Researcher: The target is the leucine-responsive regulatory protein from Pseudomonadota.

Target sequence: MGKSALDAADLRILEALQRNGRLSNVDLADQVGLSPSPCLRRVRDLEEAGYIQGYAAILDRRRLGLGVVAFVEVKIDQNAEGDTVFRRAVERIPEVVSCFVMTGTMDYLLQVVVPDLDAYAEVSMKRLLQIPGVKDVRSSFVLDVVKHSTALPLPPV

Starting binder: MSGLSKEGQKRELRRVAERFMEFFDDPEARDLVERFKEALEASDPDLSDAIVAFINFAQALKLRVKR

Modeller: All structures and binding outcomes here are computed predictions, with no experiment behind them.

Researcher: What does Arg19Asn + Ile55Ala + Gln59Asn + Lys66Tyr do to the binder?

Modeller: It ranks far worse, with no reliable pose. The shorter side chains may forfeit Arg19's salt bridge to target Glu122, Ile55's packing on target Phe141 and Gln59's hydrogen bonds to target Ser124 and Ser139. No single change can be blamed.

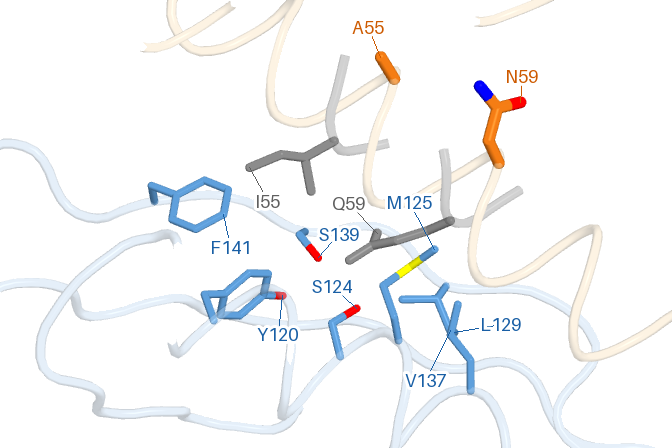
Gln59Asn and Ile55Ala overlaid on the earlier pose near Ser124, Ser139 and Phe141, with old side chains gray, new ones orange and target residues blue. Only one of the repeated predictions is pictured each time, with dashes for its possible hydrogen bonds; the text counts only contacts that most of the models share.

Researcher: And Phe20Trp, in the first helix?

Modeller: Predicted binding is stronger, making this the current lead. The larger ring keeps phenylalanine's contacts with target Ala121 and Met125 and also reaches Tyr120, probably covering this nonpolar patch more fully.

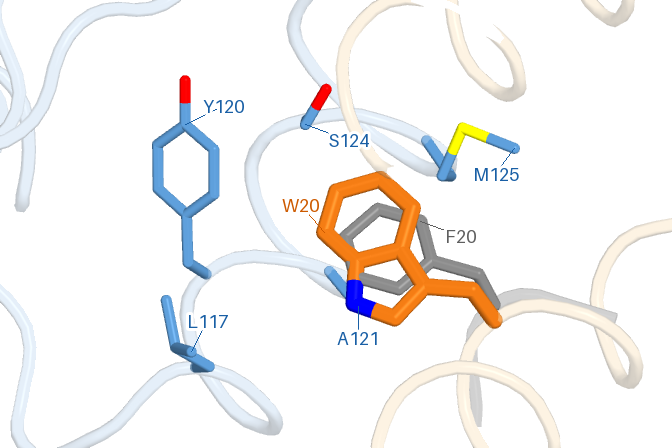
Phe20Trp beside target Tyr120, Ala121 and Met125.

Researcher: What about its neighbour, with Arg19Gln?

Modeller: That ranks far worse, and its placement is uncertain. Arginine lies against target Asp118 and Glu122, forming a salt bridge with the latter. Glutamine may offer too little reach and packing surface to make up for the lost charge.

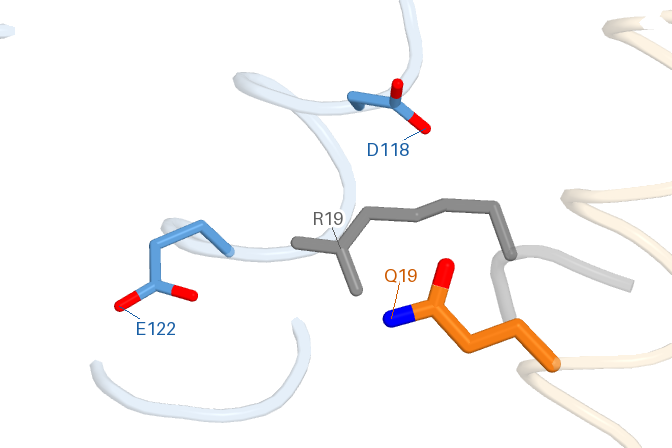
Arg19Gln with target Asp118 and Glu122.

Researcher: How does Arg19Glu + Phe24Trp + Asn56Ser + Leu63Ile fare?

Modeller: Predicted binding is much weaker, without a dependable pose. Glu19 would face the target's acidic pair, a plausible source of repulsion. But the design also risks Asn56's hydrogen bond to the backbone of target Ser139 and Leu63's fit against target Leu129 and Val134.

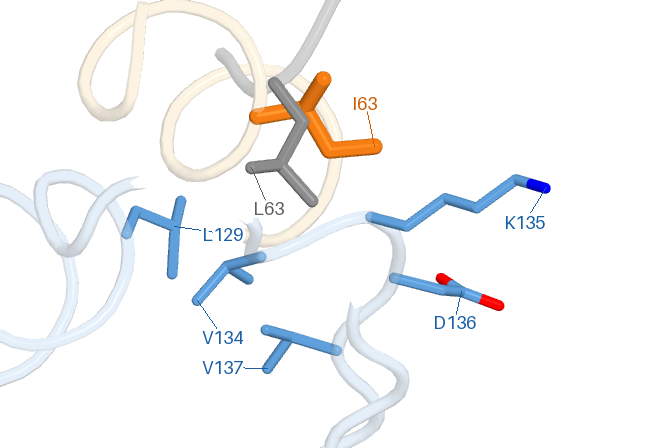
Leu63Ile overlaid on the earlier pose near target Leu129, Val134 and Asp136.

Researcher: And Ala58Leu, in the third helix?

Modeller: It ranks worse. Leucine only grazes target Met125, as alanine does, so the bulk adds no packing. Binder Arg19 also stops packing on target Glu122, though the contacts don't show why.

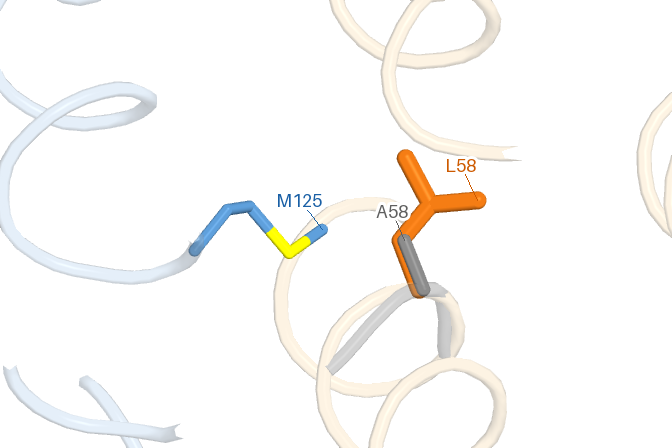
Ala58Leu near target Met125.

Researcher: What happens with Arg19Tyr?

Modeller: This ranks better and becomes the current lead. Tyrosine trades the salt bridge for a hydrogen bond to target Glu122, while packing on Asp118 and now Ala121. Binder Trp20 also gains a hydrogen bond to the backbone of target Leu117. Positive charge seems dispensable when a large side chain both packs and bonds here.

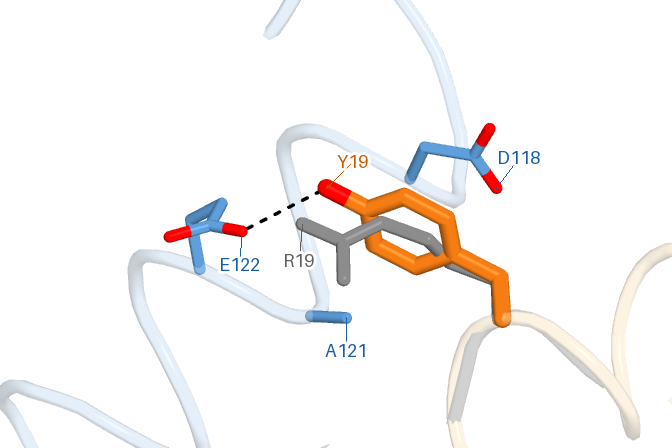
Arg19Tyr with target Asp118, Ala121 and Glu122.

Researcher: How about Trp20Phe + Phe24Leu + Ile51Arg + Lys62Trp?

Modeller: The design ranks far worse and has no trustworthy pose. Phenylalanine cannot make Trp20's hydrogen bond, Arg51 brings charge toward the target's nonpolar Leu117, and Trp62 may crowd target Met125 and Leu129, where lysine packs. Any of these could contribute.

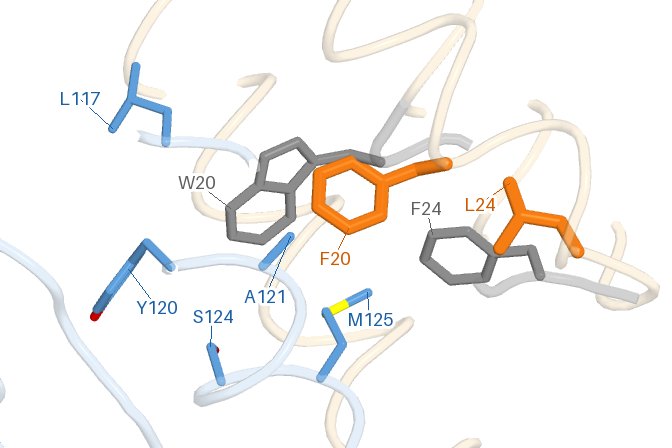
Trp20Phe and Phe24Leu overlaid on the earlier pose near target Leu117, Tyr120 and Met125.

Researcher: And Val52Thr + Phe57Glu + Gln59Glu + Arg67Gln?

Modeller: Predicted binding strengthens, and all these changes carry into the current lead. Glu59 keeps the hydrogen bonds to target Ser124 and Ser139 and adds packing on Val137. Gln67 removes a positive charge near target Lys135, perhaps easing repulsion. Thr52 still rests on target Phe141, while position 57 has no lasting contact before or after. The credit cannot be divided.

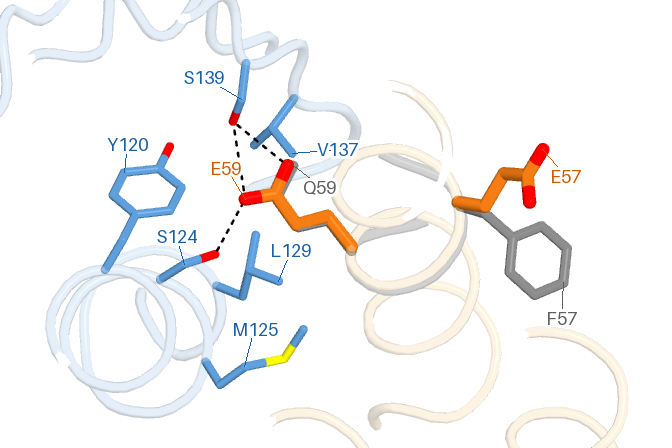
Gln59Glu and Phe57Glu, with target Ser124, Val137 and Ser139.

Researcher: What does Leu63Lys do?

Modeller: It ranks far worse, leaving no convincing pose. Leucine sits against target Leu129, Val134 and Asp136. Lysine could in principle pair with the aspartate, but the result suggests that nonpolar packing matters more here.

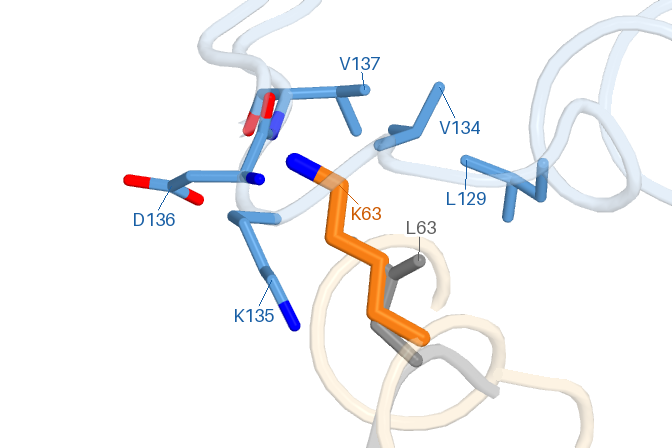
Leu63Lys overlaid on the earlier pose near target Leu129, Val134 and Asp136.

Researcher: And Leu13Phe + Tyr19Asp + Phe23Ile + Lys66Phe?

Modeller: Much weaker binding is predicted, and the pose is unresolved. Asp19 would put negative charge near target Asp118 and Glu122, while Ile23 removes a ring spanning target Ala121, Glu122, Met125 and Lys126. Lys66's hydrogen bond to the backbone of target Leu129 is also at stake, so the cause stays open.

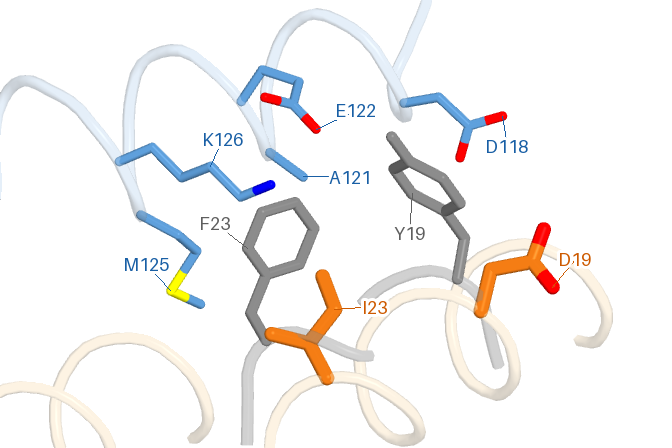
Phe23Ile and Tyr19Asp with target Asp118, Glu122 and Met125.

Researcher: What about Phe24Val, in the loop after the first helix?

Modeller: The ranking is about level, so the current lead stays. Phenylalanine packs on target Met125, whereas valine just brushes it. Binder Lys66 gains a hydrogen bond to the backbone of target Ile131. The ring at 24 appears optional.

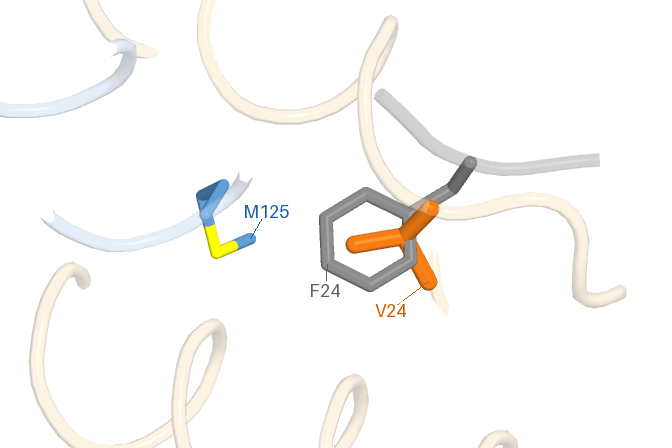
Phe24Val beside target Met125.

Researcher: And Ser48Tyr?

Modeller: Predicted binding is essentially unchanged, and serine stays. Both side chains touch the target's loop residue Leu143, and the same Lys66 bond appears. This spot seems to accept a ring without rewarding it.

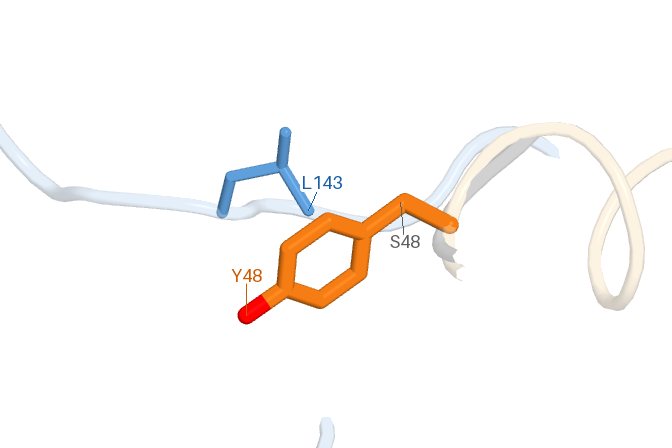
Ser48Tyr beside target Leu143.

Researcher: How does Arg15Asn + Tyr19Leu + Phe23Lys + Ile55Met come out?

Modeller: It ranks far worse, with no credible placement. Asparagine cannot keep Arg15's salt bridge to target Asp118, nor leucine Tyr19's hydrogen bond. Phe23's ring goes too, and methionine may fit differently where Ile55 packs on target Leu117 and Phe141. These effects cannot be separated.

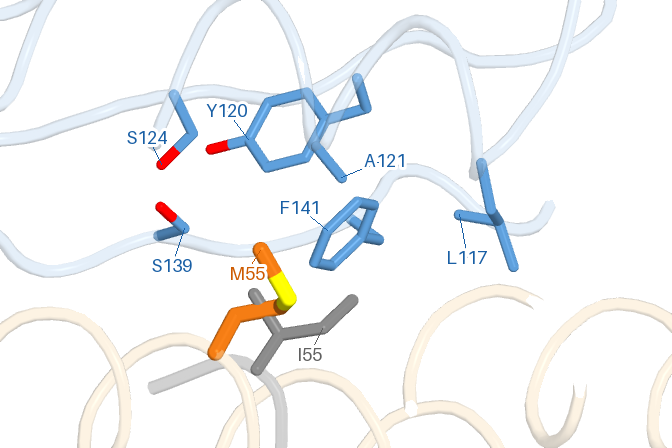
Ile55Met with target Leu117 and Phe141.

Researcher: And Thr52Leu?

Modeller: Predicted binding is far weaker. Leucine still meets target Phe141, but binder Asn56 loses its packing on target Ser139, and binder Glu59 its packing on target Val137. Being longer than valine or threonine, leucine may nudge the helix away from the target's strand.

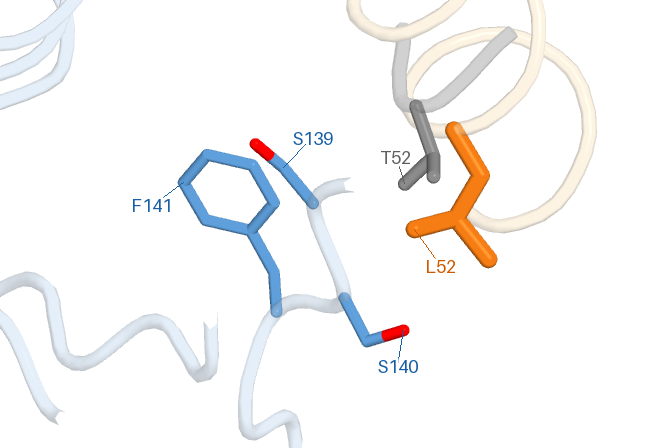
Thr52Leu near target Ser139 and Phe141.

Researcher: What about Ile51Leu?

Modeller: It ranks about the same and is not kept. Leucine packs on target Leu117, which isoleucine only skims, but binder Thr52 loses contact with target Phe141. The gain and loss may cancel.

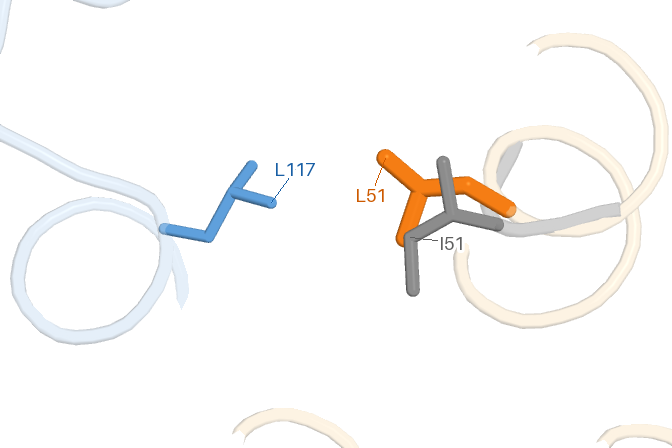
Ile51Leu beside target Leu117.

Researcher: And Phe23Gln?

Modeller: That ranks far worse. Phenylalanine covers target Ala121, Glu122, Met125 and Lys126, while glutamine retains only a glancing contact with Lys126. Binder Lys66 again bonds to the backbone of target Ile131, but that apparently cannot replace the ring's broad packing.

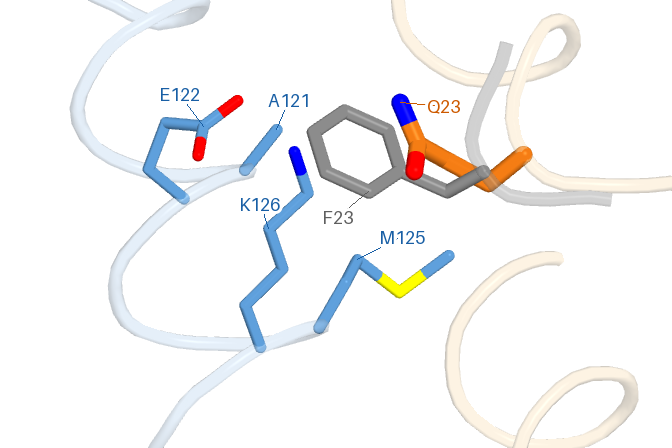
Phe23Gln with target Ala121, Glu122, Met125 and Lys126.

Researcher: Which design is best overall?

Modeller: The one carrying Arg19Tyr + Phe20Trp + Val52Thr + Phe57Glu + Gln59Glu + Arg67Gln. It ranks far better than the start, and its interface is predicted with confidence.

Final binder: MSGLSKEGQKRELRRVAEYWMEFFDDPEARDLVERFKEALEASDPDLSDAITAFINEAEALKLRVKQ

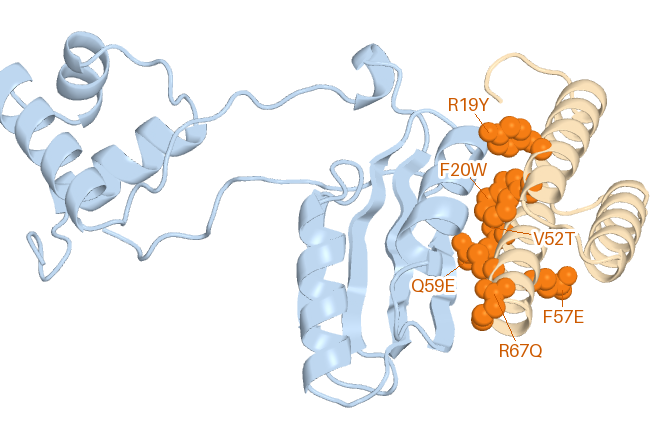
The final complex, with the target pale blue, the binder pale orange and side chains that differ from the start as orange spheres.

Researcher: What does this target want from a binder?

Modeller: The predictions favor aromatic side chains against the target's helical surface around Ala121 and Met125: binder Tyr19 and Trp20, which both pack and hydrogen-bond, and Phe23 for broad cover. Alongside them, binder Arg15 pairs with target Asp118, though its contribution is never isolated.

Along the target's strand, they favor a compact residue at binder position 52 against Phe141 and a nonpolar one at 63 against Leu129 and Val134. The best design also packs Ile55 on target Phe141, and uses Asn56 and Glu59 to hydrogen-bond to target Ser139, with Glu59 reaching Ser124 too. Those roles rest on modelled contacts and combined changes.

Binder positions 24, 48 and 51 tolerate the single changes tried. The predictions argue against glutamine at 19 or 23, leucine at 52 or 58, lysine at 63 and, less certainly, acidic residues at 19.